Mutating a minibinder against an ABM domain-containing protein

An arginine on one of the target's strands stands out in a site made largely of alanines and other uncharged residues. The target is an ABM domain-containing protein from Actinomycetes, and our 64-residue minibinder meets it with three helices and a short tail. The complexes are computer models, so every structure and outcome here is predicted rather than measured.

Target sequence: MSAVRSHRYSVADADLEEFLARRASLIATVRERHPGLTRTVLIRLEDGTYTDTWHWEDAGQMGAAFAAIATFAEAPLTMALTKDATAQNGQVVDER

Starting binder sequence: DEESEEEEEEEFRRALRRYKEYALRYGIDPERLREFERALEELRRNGVSARFLAEFLELFLPPQ

This is the structural model for those sequences.
Amino acid sequence: MSAVRSHRYSVADADLEEFLARRASLIATVRERHPGLTRTVLIRLEDGTYTDTWHWEDAGQMGAAFAAIATFAEAPLTMALTKDATAQNGQVVDER
Amino acid sequence: DEESEEEEEEEFRRALRRYKEYALRYGIDPERLREFERALEELRRNGVSARFLAEFLELFLPPQ
């Protein structure tokens, strides 16, 4: 059953271009080492904050990946441009 | 103030301890974890706050 991890955070408009570049580089590094990452979706909500959802083949691969991802130098660099970040895990129960 | 700074440092140490337990359970090489811990300490010496590092580590732990 596919799994997701969603982060919710804010990013200042002035930092958005740099944040997207750092996020893209981090995702590329993650995909090279963790083929279970199937999709990422970054959405700006109407209140101006973001949801960042990463889809994984299963919860085990997701757990192992997040244990490793914190150790990539790009991870703290990307997250340093965010504020008030929170996280939730979930499973996809229906997709059409 | 001093109480707030002590609380942030304790938060960082607690988050780091939890992260290391989680990472070892998933088979992360202990030497890589020692290198990571040294890198976090270097960030602290270069002015990165304990609060930021605690929050960063919490984002990569399983949510509770």

Alanines leave the target's helical surface shallow and its backbone accessible. The binder's Y19, Y22, Y26 and I28 cover the stretch around target A67, while its F36, F52, F56 and F60 lie over target residues from F66 to A80. Binder L59 and L61 hydrogen bond through their backbones to that arginine, target R5, and binder P63 rests on the strands. This is our first working design.

With F56->E, the variant is predicted to be a far worse binder of the target. The phenylalanine, on the third helix, sits against target A70, A75, P76 and M79, and with glutamate there is no reliable pose. Burying a charge in that nonpolar patch is probably too costly.

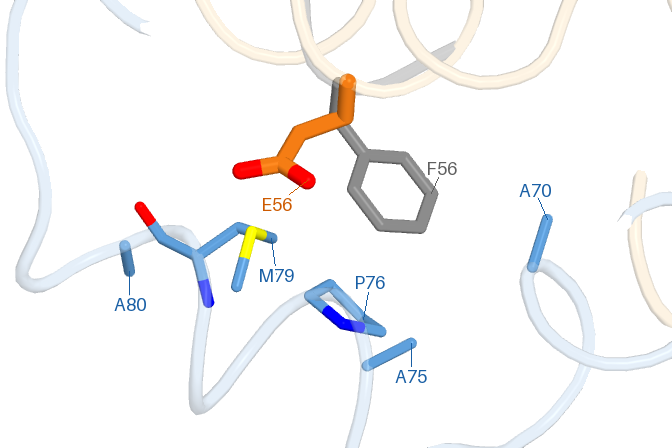
F56->E laid onto the earlier design's pose, with the old side chain gray, the new one orange, and target A70, A75, P76, M79 and A80 blue. Each close-up shows one of several predicted models, with close polar atoms joined by dashes; a bond that most other predictions lack is treated as absent in the text.

Due to Y19->V, F56->L and F60->L together, the modeled interaction is undermined. All three rings touch target A70, and the tyrosine also hydrogen bonds to the backbone of target A67. The variant cannot be placed with confidence. Smaller side chains may fall short of the surface, but I can't single one out.

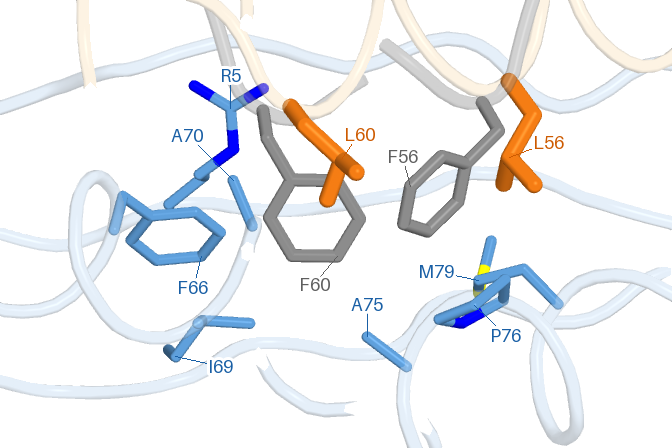
F56->L and F60->L beside target F66, I69, A70, P76 and M79.

If I had to sum up the prediction for I28->F in a word, it'd be better. The isoleucine, in a binder loop, touches target A67 and A68. The ring spans target A68 and T71, and binder Y22 gains a hydrogen bond to the backbone of target A67. A broad, flat side chain seems to suit this shallow spot, and F28 joins the working design.

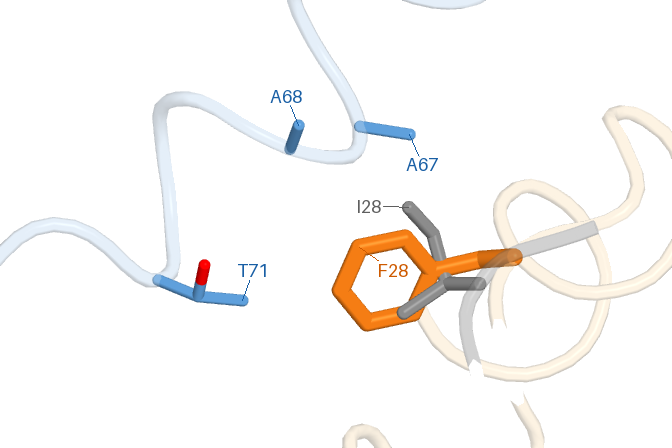
I28->F with target A67, A68 and T71.

Swap in L59->V and the binder is expected to bind much like the working design. Valine gives up target A85 and T86 but still touches target H7 and M79, keeping its backbone hydrogen bonds to R5 and H7. The backbone may matter more here than side-chain reach. We keep leucine.

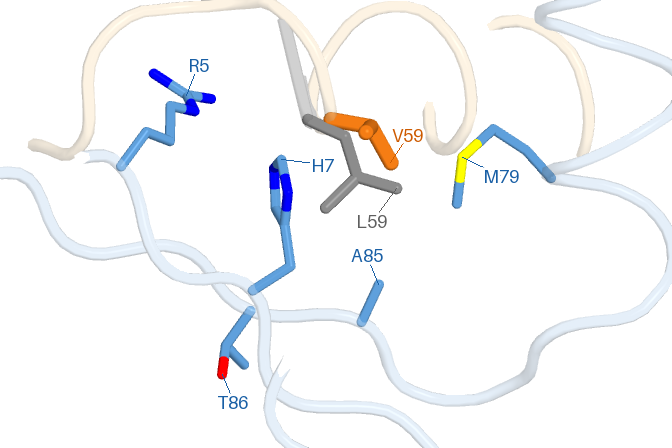
L59->V among target R5, H7, M79, A85 and T86.

Introduced together, Y26->E, F36->L and F60->M severely compromise predicted affinity. Binder residue 26 trades target G63 and A64 for A67, while L36 retains target A70 and T71. Where F60 covers target F66, I69, A70 and M79, methionine reaches only F66. Binder Y22 and L59 also lose hydrogen bonds. The blame can't be divided, and none of the mutations is kept.

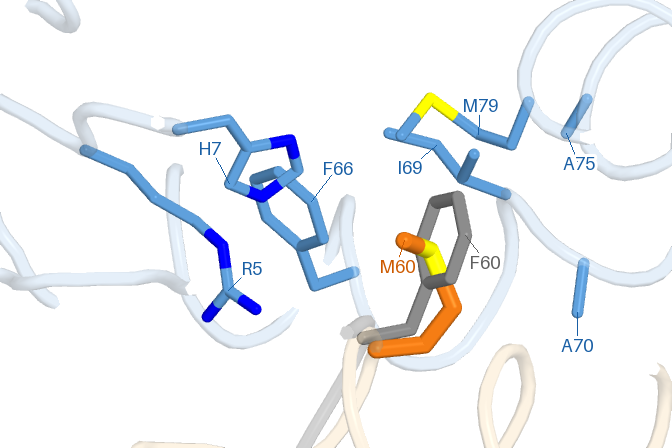
F60->M near target F66, I69, A70 and M79.

Due to R32->Y, the computed interaction is badly undermined. This second-helix arginine hydrogen bonds to target T71, and the tyrosine design finds no convincing pose. A rigid ring may not fit where the flexible chain does.

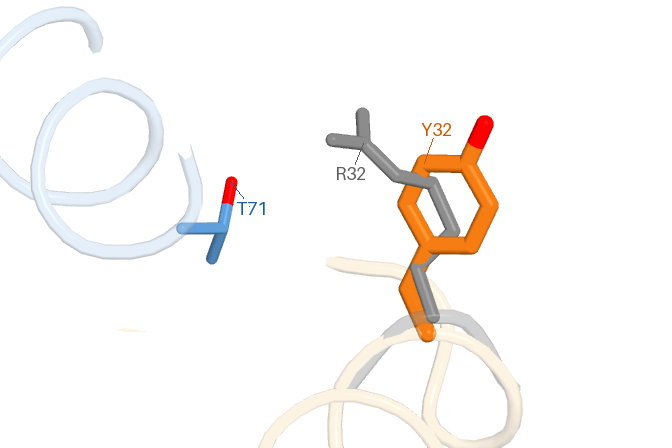
R32->Y next to target T71.

In a word, the prediction for A39->R is better. The alanine, also on the second helix, makes no lasting contact, whereas arginine hydrogen bonds to the backbone of target T71. Its length presumably lets it use a polar group that was out of reach. R39 is carried forward alongside F28.

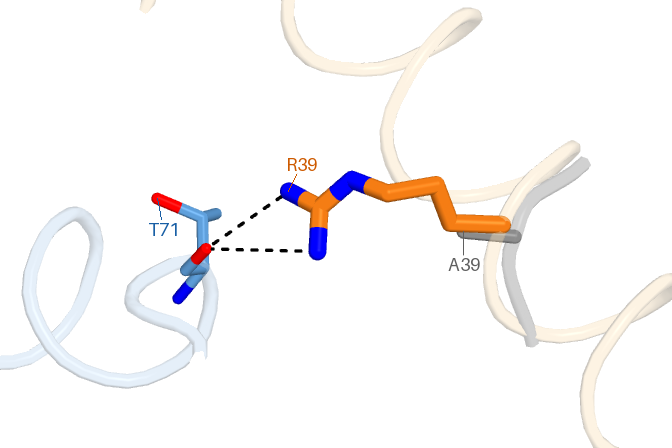
A39->R with target T71.

Swap in F28->V and we end up with a weaker predicted binder. Valine touches target A67 instead of A68 and T71. Binder Y22 and L59 lose hydrogen bonds, and binder R32 comes near the like charge of target R33. The comparisons with isoleucine and valine both suggest that this position benefits from a larger side chain, so F28 stays.

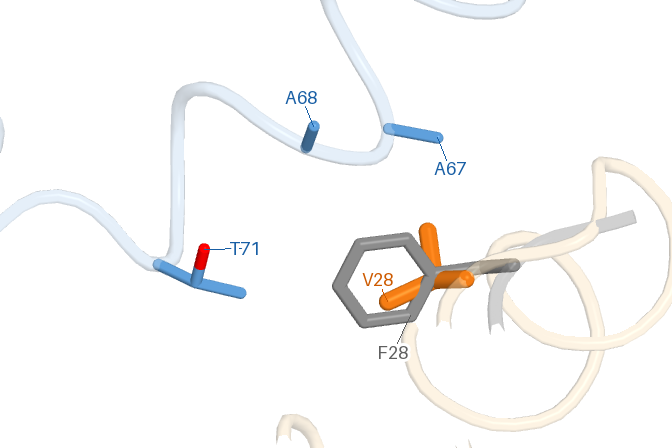
F28->V beside target A67, A68 and T71.

Introduced into the binder, F36->G, F60->I and L61->E give a much lower expected affinity. No trustworthy pose emerges. Glycine removes the packing against target A70 and T71 and may loosen its helix, isoleucine replaces the ring on target F66 and I69, and glutamate adds a charge where the backbone meets target R5. Any of these could contribute.

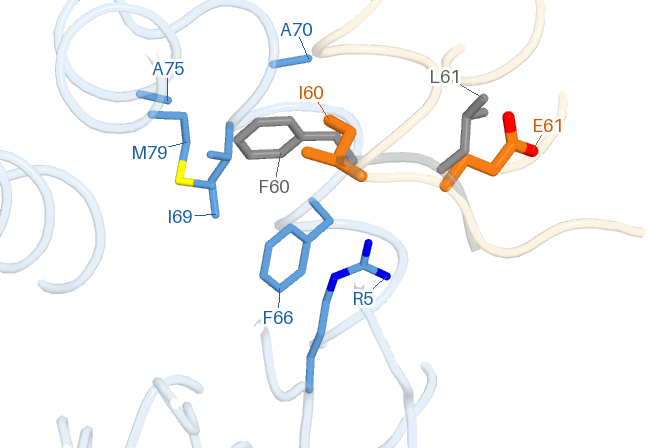
F60->I and L61->E with target R5, F66, I69 and A70.

The design with R32->A, L59->Q and L61->M is predicted to bind the target less well than the working design. Position 32 has no consistent contact before or after, and M61 keeps the backbone bond to target R5. Q59 actually adds hydrogen bonds to target H7 and the backbone of A85, though it leaves target T86, and binder P63 slips off target R5. Perhaps the new bonds don't repay the cost of stripping water from glutamine.

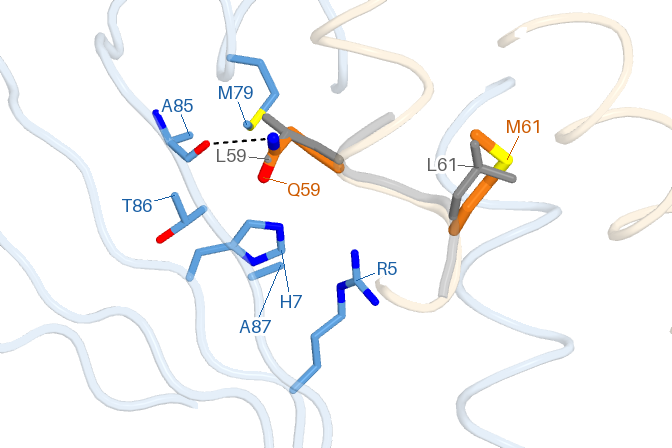
L59->Q and L61->M among target R5, H7, M79, A85 and T86.

Due to F36->L alone, the modeled interaction is greatly weakened. The ring covers target A70 and T71, but leucine holds only T71. Binder Y22 loses its bond to target A67, and binder F52 comes away from target P76. In this setting, the smaller side chain appears to disturb packing well beyond its own position.

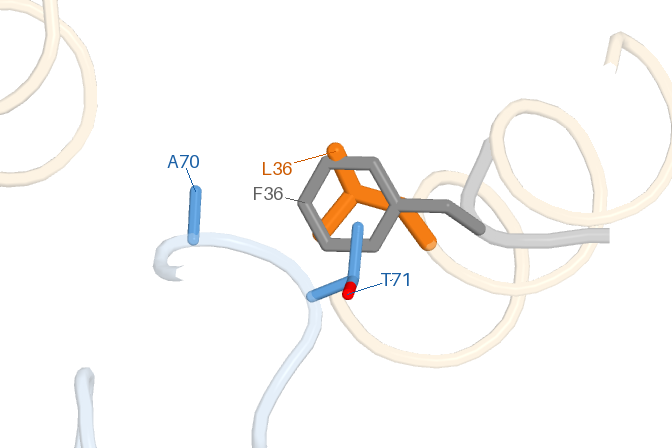
F36->L against target A70 and T71.

My word for the predicted effect of E58->R is neutral. Neither side chain engages the target steadily, which probably explains why reversing this third-helix charge matters so little. The working design keeps E58.

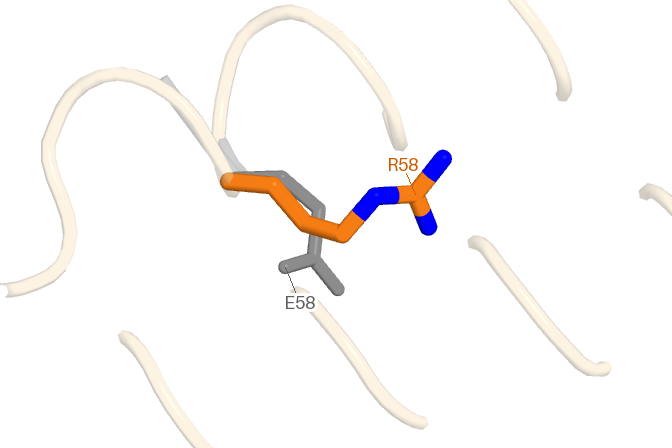
E58->R, with no target residue near enough to draw.

Swap in F56->M and the computed binding ends up far weaker. Of target A70, A75, P76 and M79, methionine retains only P76, and binder Y22 again loses its bond to target A67. Being hydrophobic is apparently not enough, and the patch seems to need the breadth of a ring.

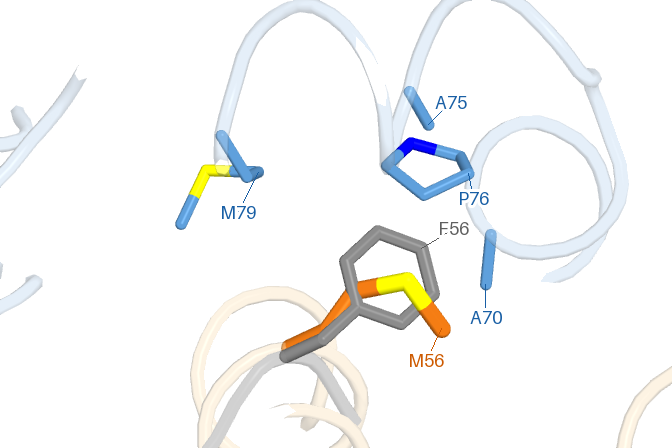
F56->M with target A70, A75, P76 and M79.

Introduced as a set, A23->R, R32->T and F52->W sharply reduce predicted affinity. Locally they look reasonable. R23 hydrogen bonds to the backbone of target A67, which alanine only grazes, T32 picks up target T71, and W52 keeps the phenylalanine's contacts with target P76 and A80. But binder Y19, Y22 and F28 all lose interactions at target A67 or A68, so I suspect the newcomers displace established neighbors.

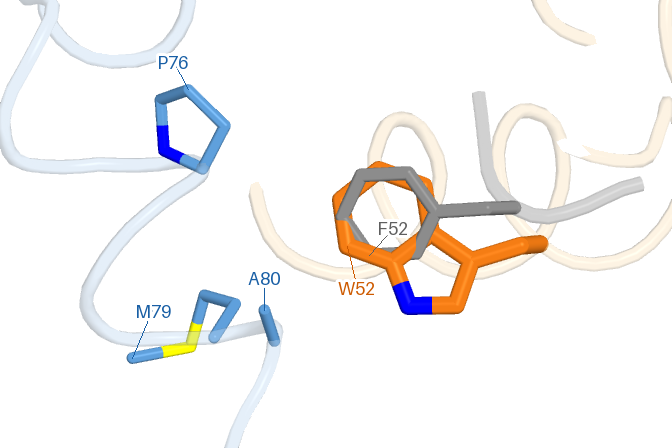
F52->W beside target P76, M79 and A80.

With F36->L, E55->S and F60->M, the variant is predicted to bind the target far better than the working design. L36 keeps target A70 and T71, and position 55 has no regular contact in either form. M60 releases target A70 and M79, stays on F66 and I69, and gains a backbone hydrogen bond to target R5. Binder Y22 and L59 lose bonds, but binder Y19 now hydrogen bonds to the backbone of target F66, I69 and A70.

My reading is that slimmer side chains let Y19 settle against the target helix. Context clearly counts, since L36 fared badly alone, as did the L36 and M60 pair in a design with E26 and without R39 or S55. All three mutations enter the working design.

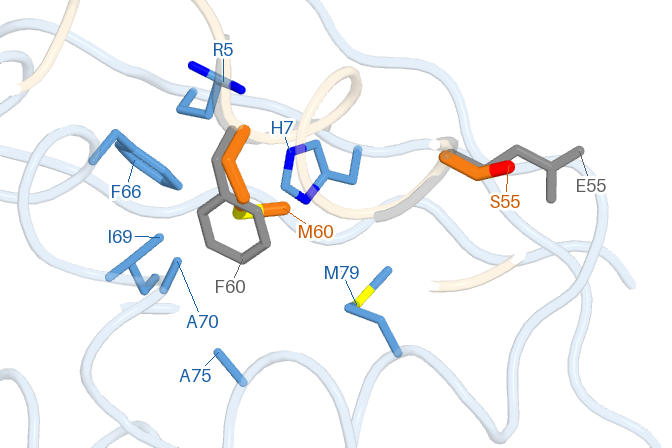
F60->M and E55->S with target R5, F66, I69, A70 and M79.

Due to L61->W, the predicted interaction is severely undermined. This tail leucine bonds to target R5 through its backbone, and the tryptophan design has no dependable pose. Tryptophan has the same backbone groups, so the contact doesn't explain the loss, though bulk might.

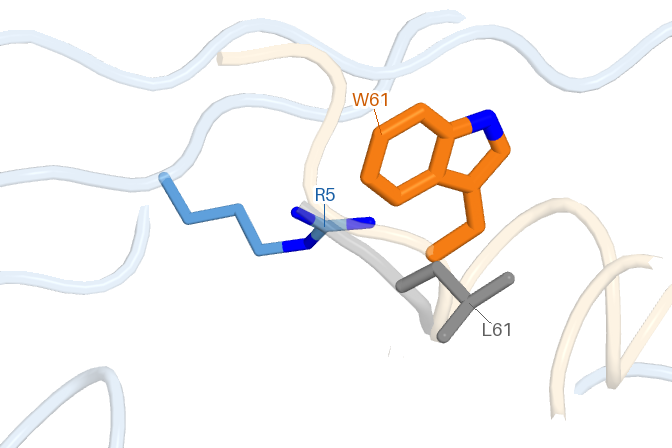
L61->W next to target R5.

If I had to sum up the prediction for Y26->H, F52->E and L61->F, it'd be much worse. Y26 lies on target G63, A64 and A67, F52 on target P76, M79 and A80, and L61 bonds to target R5. The variant's placement is uncertain. A charge on the nonpolar patch is a natural suspect, but the other mutations may share the blame.

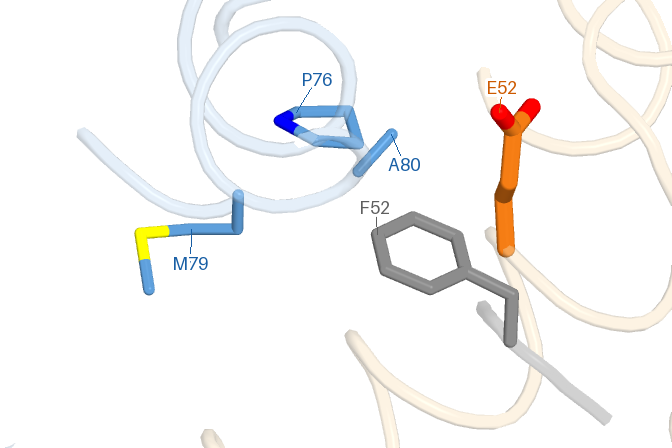
F52->E near target P76, M79 and A80.

Swap in Y26->A, L36->F and F52->I and the binder is modeled as far weaker, with no settled pose. We remove rings from the patches around target A64 and P76 while restoring one at target A70 and T71. Lost coverage, renewed crowding or both could be responsible.

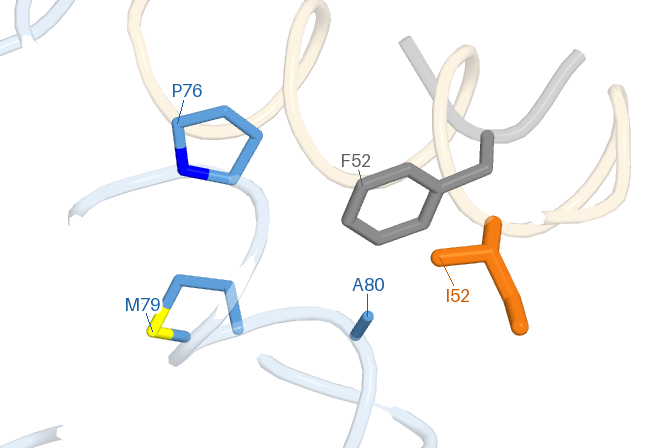
F52->I with target P76, M79 and A80.

Introduced into the working design, the reversion M60->F heavily compromises predicted affinity. The ring regains target A70 but loses the backbone bond to target R5, and binder Y19 loses its bonds to target F66, I69 and A70. Hydrogen bonds recovered by binder R32 and L59 evidently don't compensate. This isolates methionine's value alongside L36 and S55, and supports the idea that it makes room for Y19. M60 stays.

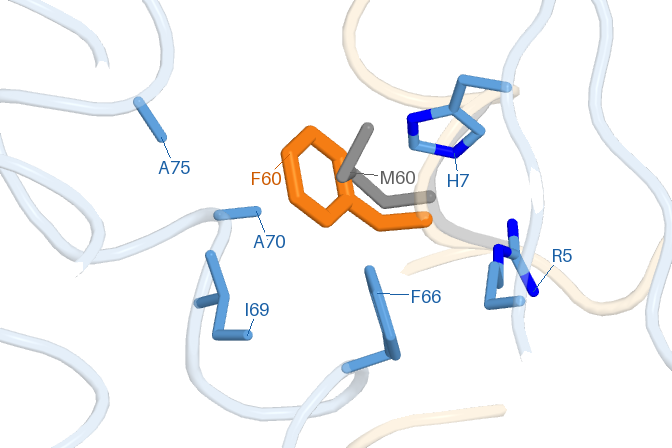
M60->F among target R5, F66, I69 and A70.

The best design overall carries I28->F, F36->L, A39->R, E55->S and F60->M. It is predicted to bind far better than the start, and its interface is modeled with confidence.

Final binder sequence: DEESEEEEEEEFRRALRRYKEYALRYGFDPERLRELERRLEELRRNGVSARFLASFLELMLPPQ

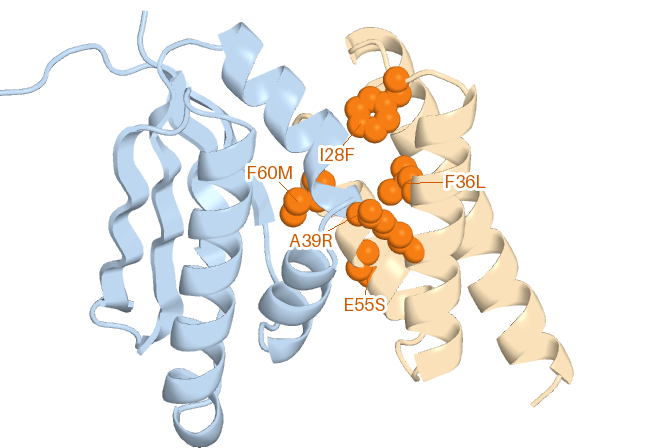
The whole final complex, with the target pale blue, the binder pale orange, and side chains that differ from the start as orange spheres.

For this target, the predictions favor broad nonpolar side chains over the alanine-rich helices, together with hydrogen bonds to exposed backbone. On the binder, that means phenylalanine at 56 against target A70, A75, P76 and M79, phenylalanine at 28 near target A68, and arginine at 39 reaching the backbone of target T71. They favor flexible methionine at 60 in the company of L36 and S55, with Y19 bonded along the target helix. Binder Y22, Y26 and F52 complete the aromatic cover, although none is tested alone, and the backbone of binder residues 59 to 61 holds target R5.

The predictions tolerate valine at 59 and a charge reversal at 58. They argue against glutamate or methionine at 56, valine at 28, tyrosine at 32 and tryptophan at 61. They also disfavor pairing L36 with F60, so those two positions are best chosen together.